The target is a SnoaL-like polyketide cyclase from Halobacteria.

Target sequence: MATEPQTAKAVVRRYTEEGYNEENPAVIEETVADDVVVHGLHGVDGSLHGSDAYLEWAGDLFRAMPDAEVETESLIAEGDMAAVHWTISGTQEGQLGELPATGESFTMRALAFFRIEDGEIVEKWYNPDELSMLQQLGLTD

Starting binder sequence: MATIDEEFALEILGFIERFLDEYRRNFEESDVDPELLERIMGQSTERAEDMFEAYREWRERRAS

Here is the predicted structure of the unmutated complex.
Amino acid sequence: MATEPQTAKAVVRRYTEEGYNEENPAVIEETVADDVVVHGLHGVDGSLHGSDAYLEWAGDLFRAMPDAEVETESLIAEGDMAAVHWTISGTQEGQLGELPATGESFTMRALAFFRIEDGEIVEKWYNPDELSMLQQLGLTD
Amino acid sequence: MATIDEEFALEILGFIERFLDEYRRNFEESDVDPELLERIMGQSTERAEDMFEAYREWRERRAS
């Protein structure tokens, strides 16, 4: 008997709560496909391909912002797609890509779409309110 | 069915419109260097266009 696929909402909820909010890379690895494609990540030129690269990016995020928190404001799904509206907060305690550690905190809104196949995220589109984040971190000068 | 797909489409469009409206308000109140601001706005627009494309592709999959 094949494993029953998870609903798109359940996959995204686990990815967010158990993966990001608990900073557990094993859960992120379980919820994203090996060949995942992620669009819109800060500091990435173009799209990021593959779960190995994505886990490395997530690990850098966890080290740079150990207090980061993602709150789901709305989560909807139909067919193979989910859409989420997040509120994301954190403190820039470590360097993340080209963003220096400022010690400042931020709270911003973000929108994301997920395409789900066989209970795994195969594609993600991320659109954060990056201007607001950079202003709050003191990085717009 | 079609009714469920229409509700999802309206929620998606509503998310995008609300997000973009809030972002534009922050932009209008900004005192950021114009060159940096244009680059950030360009990136945000490109991300939104990618999301609209993803939504269109989803609709096409549902329609076939």

All structures here, and all verdicts on whether binding rises, falls or holds, come from computation rather than measurement.

The first mutant makes three mutations in the binder: Ser30Asn, Ser44Glu and Ala54Glu. Ser30, in the loop between the two helices, grazes the target's Gln135. In helix 2, Ser44 grazes the target's Asn127 and Ala54 rests against its Trp125. The model says this set greatly weakens the interface, and it finds no reliable pose. There are thus no new contacts to read, though a charged glutamate may fit poorly where a methyl group meets an aromatic ring. The starting design remains the baseline, the best design so far.

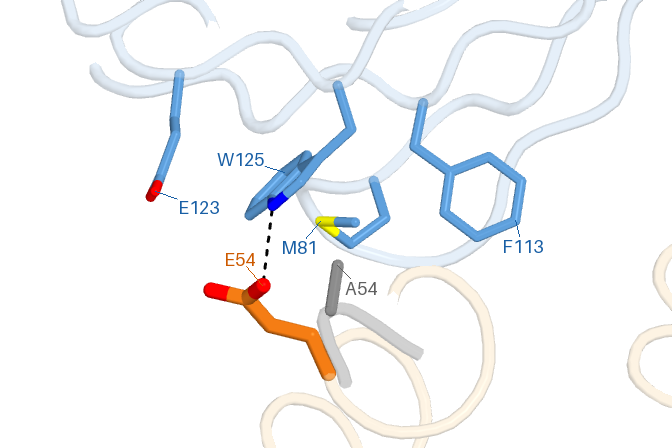
Ala54Glu near the target's Met81, Phe113, Glu123 and Trp125, with the old side chain gray, the new one orange and target residues blue. Here and below, any dashes link polar atoms that lie close in one sampled model; a bond that most other predictions lack is treated as absent in the text.

Next come Asp5Gln and Asp33Tyr. Asp5, in helix 1, lies near the like charge of the target's Glu78, and Asp33, in the loop, skims the target's Thr140. The predicted effect on binding is negative. Gln5 packs against Glu78 and makes a backbone hydrogen bond to it, while Tyr33 stays peripheral. Removing a repulsion ought to help, so the contacts do not explain this result. Neither mutation is kept.

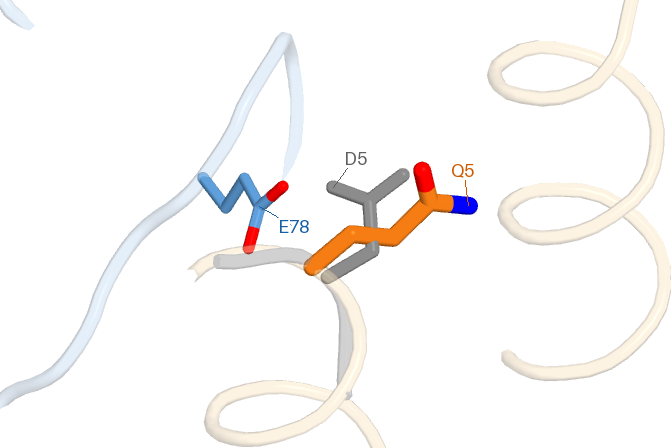
Asp5Gln beside the target's Glu78.

Leu37Met and Arg61Lys both fall in helix 2. Leu37 packs against the target's Leu131, and Arg61 forms a salt bridge with the target's Asp80, close to its Arg115. The pair is a predicted loss for binding. Met37 still meets Leu131 and Lys61 still pairs with Asp80, so these conservative swaps leave no clear cause. The baseline stands.

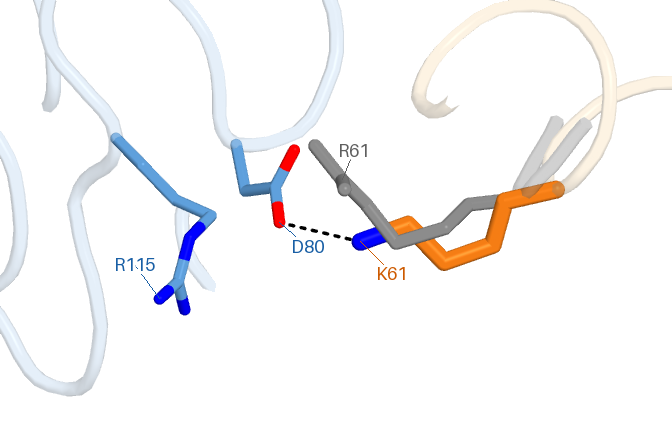
Arg61Lys with the target's Asp80 and Arg115.

Now take Ile4Arg and Arg47Val. Ile4, early in helix 1, lies against the target's Glu78. Arg47, in helix 2, hydrogen-bonds to the backbone of the target's Gly40, packs on its Asn127 and Pro128, and forms a salt bridge with its Glu130. The modelled interaction benefits. Arg4 makes a salt bridge with Glu78, while Val47 keeps only the Asn127 contact. The binder's Ser44 now hydrogen-bonds to Asn127, and its Phe27 reaches the target's Leu131. The new charge pair may help, and the smaller valine may let helix 2 settle, but their contributions cannot be separated. Both enter the baseline.

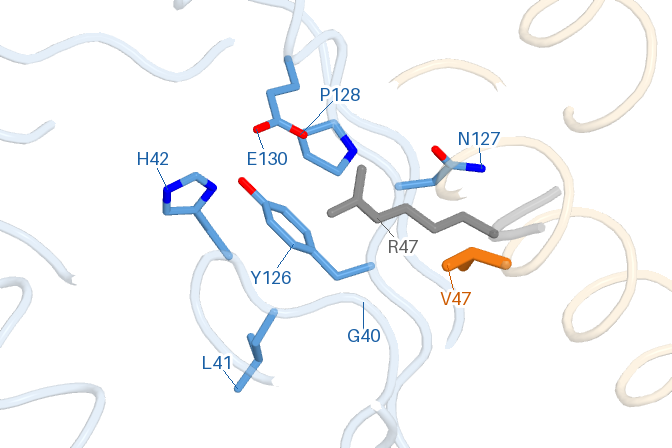
Arg47Val among the target's Gly40, Asn127, Pro128 and Glu130.

The next mutant combines Phe19Asp, Glu28Ala and Asp50Met. In helix 1, Phe19 packs on the target's Ala110, Leu111, Asn127 and Pro128, while Glu28 has no lasting contact. Asp50, in helix 2, brushes the target's His39 and Trp125. This variant shows a gain in predicted affinity. Asp19 hydrogen-bonds to the target's His85, pairs with its Arg109 and still touches Leu111. Met50 packs against His39 and Trp125, Ala28 stays clear, and the binder's Tyr23 gains a hydrogen bond to the Asn127 backbone. Plausibly the chemistry is better matched at both sites, with an acid beside an arginine and a nonpolar chain against rings. All three are carried forward.

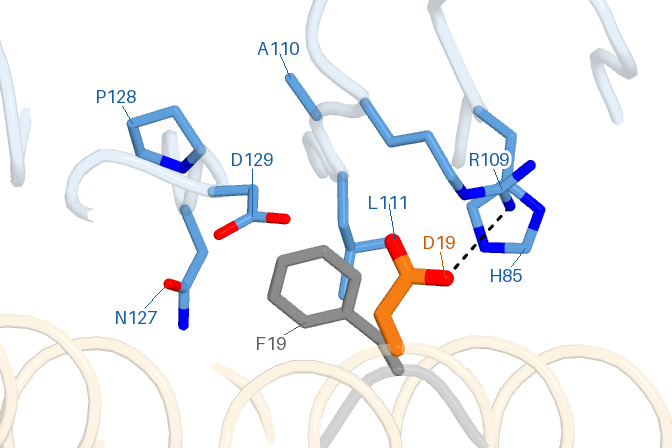
Phe19Asp with the target's His85, Arg109, Leu111 and Asn127.

Consider Phe8Asn and Ile12Trp, a turn apart in helix 1. Phe8 covers the target's Ile76, Ala77, Glu78 and Met81, and Ile12 touches its Ala83 and Phe113. With these mutations, the binder is expected to bind worse. Asn8 offers only a hydrogen bond to Glu78, while Trp12 spreads over much of the surface Phe8 had covered. The binder's Asp19 also loses its bond to the target's His85. A large ring supplied from the next turn apparently does not replace Phe8, or brings a cost of its own. The baseline is unchanged.

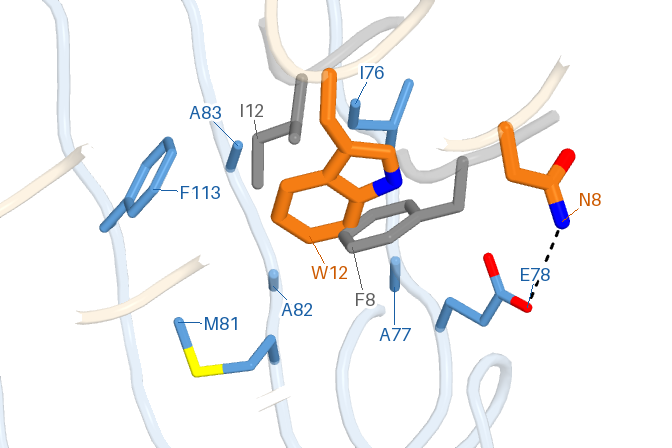
Ile12Trp and Phe8Asn against the target's Ile76, Glu78, Met81, Ala83 and Phe113.

Leu37Ser and Ala54Arg alter helix 2, where Leu37 now only grazes the target's Leu131 and Ala54 sits on its Trp125. The model has this pair sharply weakening the interface. Ser37 remains marginal. Arg54 packs on the target's Met81 and Trp125 but brings positive charge near its Arg115, and the binder's Glu22 loses a salt bridge with the target's Arg109. Since glutamate at 54 also came with a large predicted loss, limited room or a cost for charge of either sign seems likelier than repulsion alone. Both mutations are dropped.

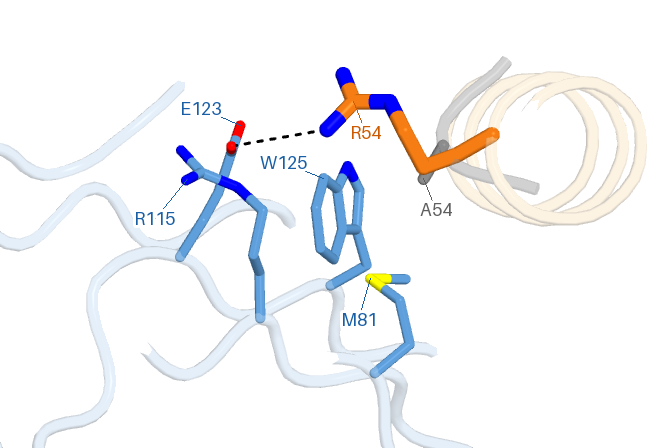
Ala54Arg with the target's Met81, Arg115, Glu123 and Trp125.

Arg4Tyr and Glu11Asp lie in helix 1. Arg4 packs against the target's Glu78 and forms a salt bridge with it, and Glu11 leans on the target's Ile76. The computed effect on binding is negative. Tyr4 hardly reaches Glu78, whereas Asp11 keeps the Ile76 contact. The lost charge pair is the likelier cause, consistent with the earlier gain when Arg4 arrived. The baseline holds.

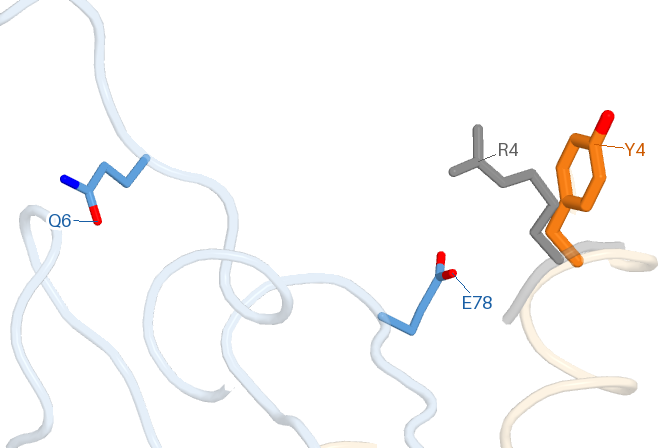
Arg4Tyr near the target's Gln6 and Glu78.

Phe8Met and Arg62Gln approach one target region from different helices. Phe8 spans the target's Ile76, Ala77, Glu78 and Met81, and Arg62, at the end of helix 2, forms a salt bridge with Glu78. Together they are a large predicted loss for binding. Met8 retains only Ile76, and Gln62 scarcely touches Glu78. A flexible chain probably cannot cover this patch as a flat ring does, and the missing charge may compound the problem. Neither is retained.

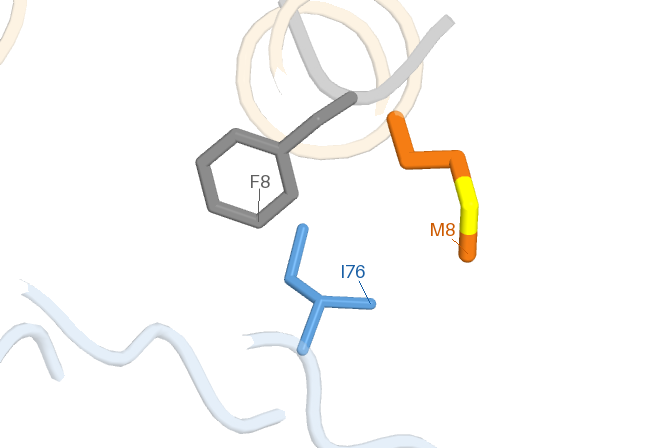
Phe8Met beside the target's Ile76, with the old binder overlaid on the new pose.

Turn to Phe15Arg and Ile16Leu, midway along helix 1. Phe15 lies across the target's strands, touching Ser74, Ile76, Ala83, Val84, His85 and Leu111, and Ile16 meets the target's Phe113. The predicted interaction suffers. Arg15 keeps only Leu111, Leu16 moves to the target's Leu111 and Asn127, and the binder's Phe8 loses most of its patch. A charged group is probably ill suited to this largely nonpolar surface. The baseline stays.

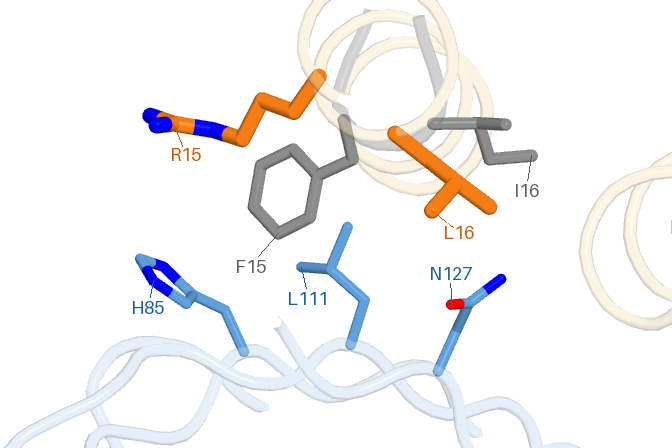
Phe15Arg and Ile16Leu with the target's His85, Leu111 and Asn127, the old binder overlaid on the new pose.

Arg18Ala and Arg62Ala trim an arginine from each helix. Arg18 packs on and hydrogen-bonds to the target's His85, near the like charge of its Arg109, while Arg62 pairs with the target's Glu78. Predicted affinity falls for this variant. Neither alanine holds a contact, so the lost polar interactions seem to outweigh any relief from repulsion. The baseline keeps both arginines.

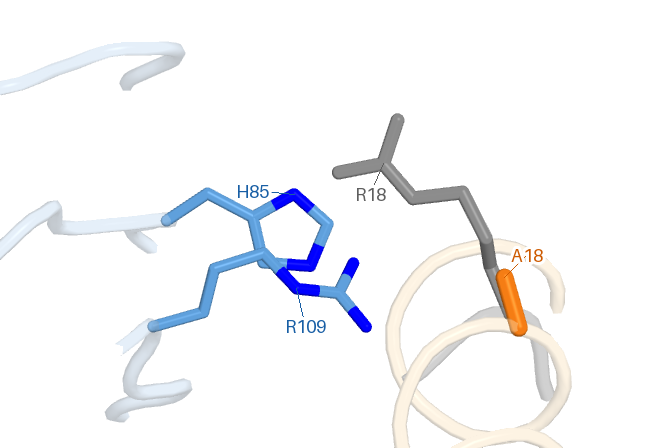
Arg18Ala near the target's His85 and Arg109.

Glu6Arg and Phe15Met are both in helix 1. Glu6 has no stable contact with the target, and Phe15 covers the strand surface around the target's Ile76, Ala83, His85 and Leu111. If both are made, the binder is predicted to bind better. Met15 keeps Ala83, His85 and Leu111, and the binder's Ile40 picks up the target's Leu134. Arg6 touches nothing steadily, though it could attract this acidic target from a distance. The contacts do not settle the cause, but position 15 seems to need nonpolar character more than a ring. This mutant becomes the baseline.

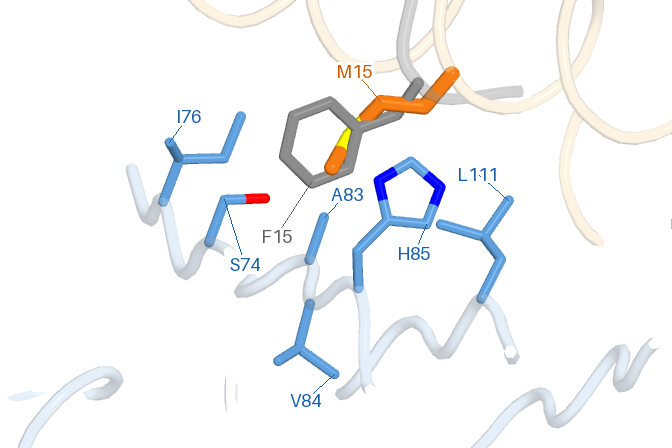
Phe15Met over the target's Ile76, Ala83, His85 and Leu111.

Next are Glu11Tyr in helix 1 and Arg61Asn in helix 2. Glu11 rests on the target's Ile76, and Arg61 pairs with its Asp80. According to the model, the interface weakens greatly. Tyr11 only skims the target's His85, Asn61 makes no lasting contact, and the binder shifts, pulling its Phe8 off the target's Ala77, Glu78 and Met81. That displacement, perhaps caused by the bulky tyrosine, may matter more than the lost salt bridge. Neither mutation is adopted.

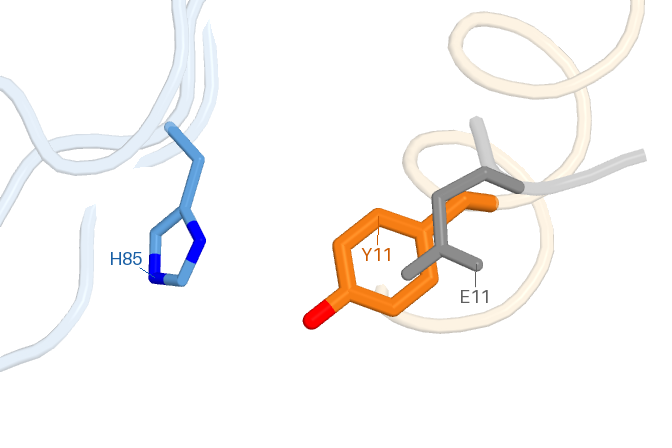
Glu11Tyr near the target's His85, with the old binder overlaid on the new pose.

Now pair Asn26His with Ser44Gly. Asn26, late in helix 1, lightly touches the target's Asp129 and Leu131, and Ser44 makes a backbone hydrogen bond to its Asn127. The predicted effect on binding is strongly negative. His26 packs on Leu131 and Gly44 keeps the backbone bond, but the pose moves, and the binder's Arg4 and Phe8 both lose the target's Glu78. Glycine may loosen helix 2, or histidine may nudge the binder aside. The baseline is retained.

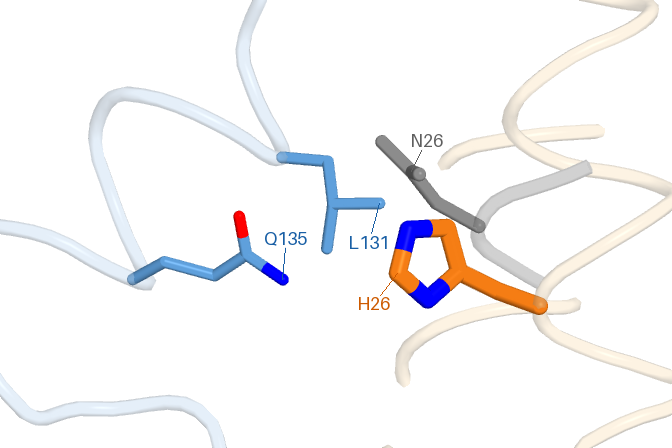
Asn26His with the target's Leu131 and Gln135, the old binder overlaid on the new pose.

Ile12Ala and Gln43Lys change one residue in each helix. Ile12 packs on the target's Phe113, and Gln43 hydrogen-bonds to the backbone of its Gly40. The pair is predicted to be roughly binding-neutral. Ala12 still touches Phe113, and Lys43 bonds to the backbone of the target's Leu41 and Val44. The binder's Met15 and Ile16 add packing, which may make up for the smaller residue at 12. With no clear gain, the baseline stays.

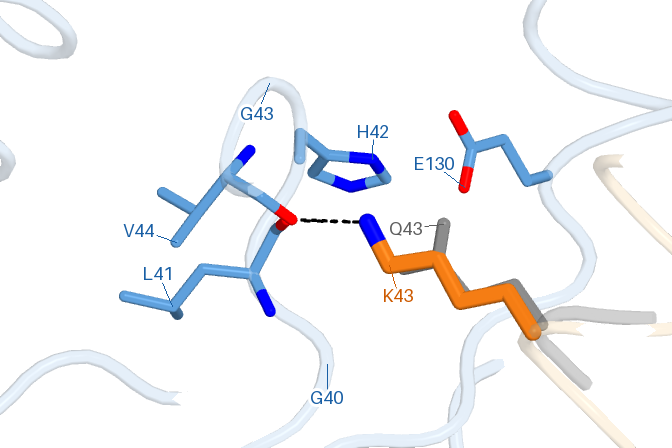
Gln43Lys beside the target's Gly40, Leu41, Val44 and Glu130.

Ser44Asn and Arg61Tyr lie in helix 2, where Ser44 has its backbone bond to the target's Asn127 and Arg61 its salt bridge with the target's Asp80. The modelled interaction is essentially unaffected. Asn44 adds hydrogen bonds to Asn127 and to the backbone of the target's Pro128, while Tyr61 makes no stable contact. Either the salt bridge is dispensable or the new bonds offset its loss. The baseline is again kept.

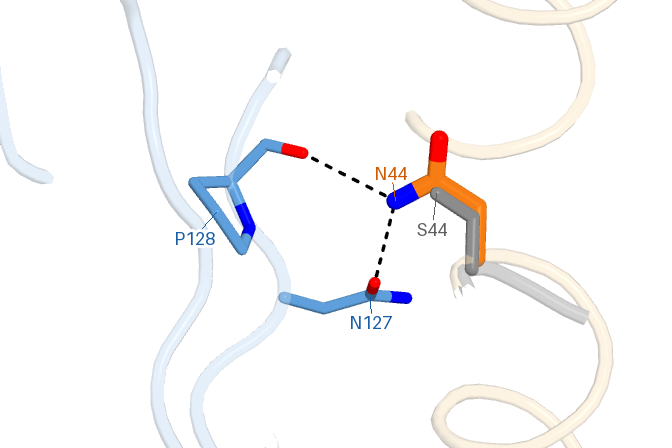
Ser44Asn with the target's Asn127 and Pro128.

Arg39His, Val47Ala and Ala54Lys run along helix 2. Arg39 grazes the target's Glu130, Val47 packs on its Asn127, and Ala54 on its Trp125. This variant shows a large loss in predicted affinity, and no dependable pose emerges. Lost packing at 47 may contribute. Still, every long, charged residue tried at 54 accompanies a large predicted loss, although none is tested alone. These mutations are discarded.

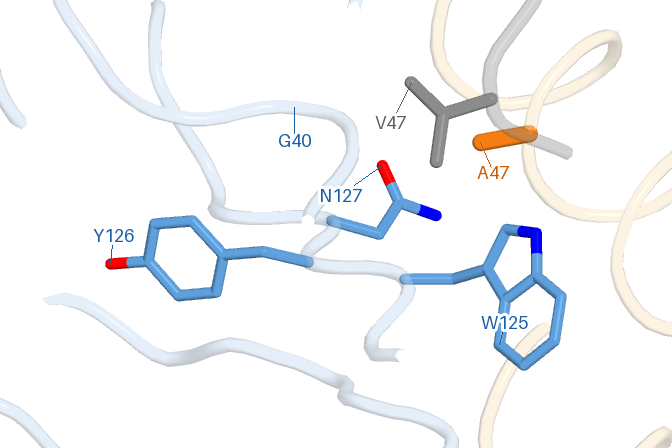
Val47Ala among the target's Gly40, Trp125, Tyr126 and Asn127.

The best design overall therefore carries Ile4Arg, Glu6Arg, Phe15Met, Phe19Asp, Glu28Ala, Arg47Val and Asp50Met. It is predicted to bind far better than the starting design, with a confidently modelled interface.

Final binder sequence: MATRDREFALEILGMIERDLDEYRRNFAESDVDPELLERIMGQSTEVAEMMFEAYREWRERRAS

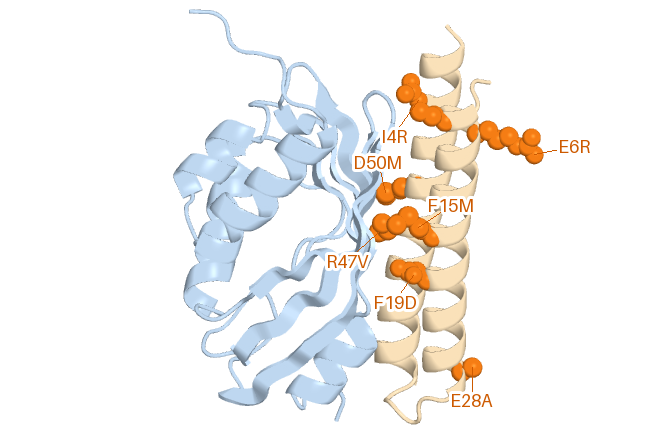
The final complex, with the target pale blue, the binder pale orange and side chains that differ from the start as orange spheres.

What does this target want? Remembering that no mutation is tested alone, the predictions favor a nonpolar center with matched polar groups around it. In helix 1 of the binder, they favor Phe8 on the target's Ile76 to Met81 patch, methionine at 15 against its Ala83 and Leu111, and aspartate at 19 near its His85 and Arg109. In helix 2, they favor valine at 47 by the target's Asn127, methionine at 50 against its His39 and Trp125, and alanine at 54 on Trp125. The binder's Met51 and Trp58, never varied, also pack on the target's strands, while its Phe27, Leu37 and Ile40 meet the target's Leu131.

At the edge, the predictions favor arginines at binder positions 4 and 62 to pair with the target's Glu78. Positions 12, 43 and 61 appear to allow some change, and 44 accepts serine or asparagine. The changes to avoid, on these predictions, are long charged residues at 54, arginine at 15, loss of the ring at 8, and substitutions that draw helix 1 away from the target's Glu78.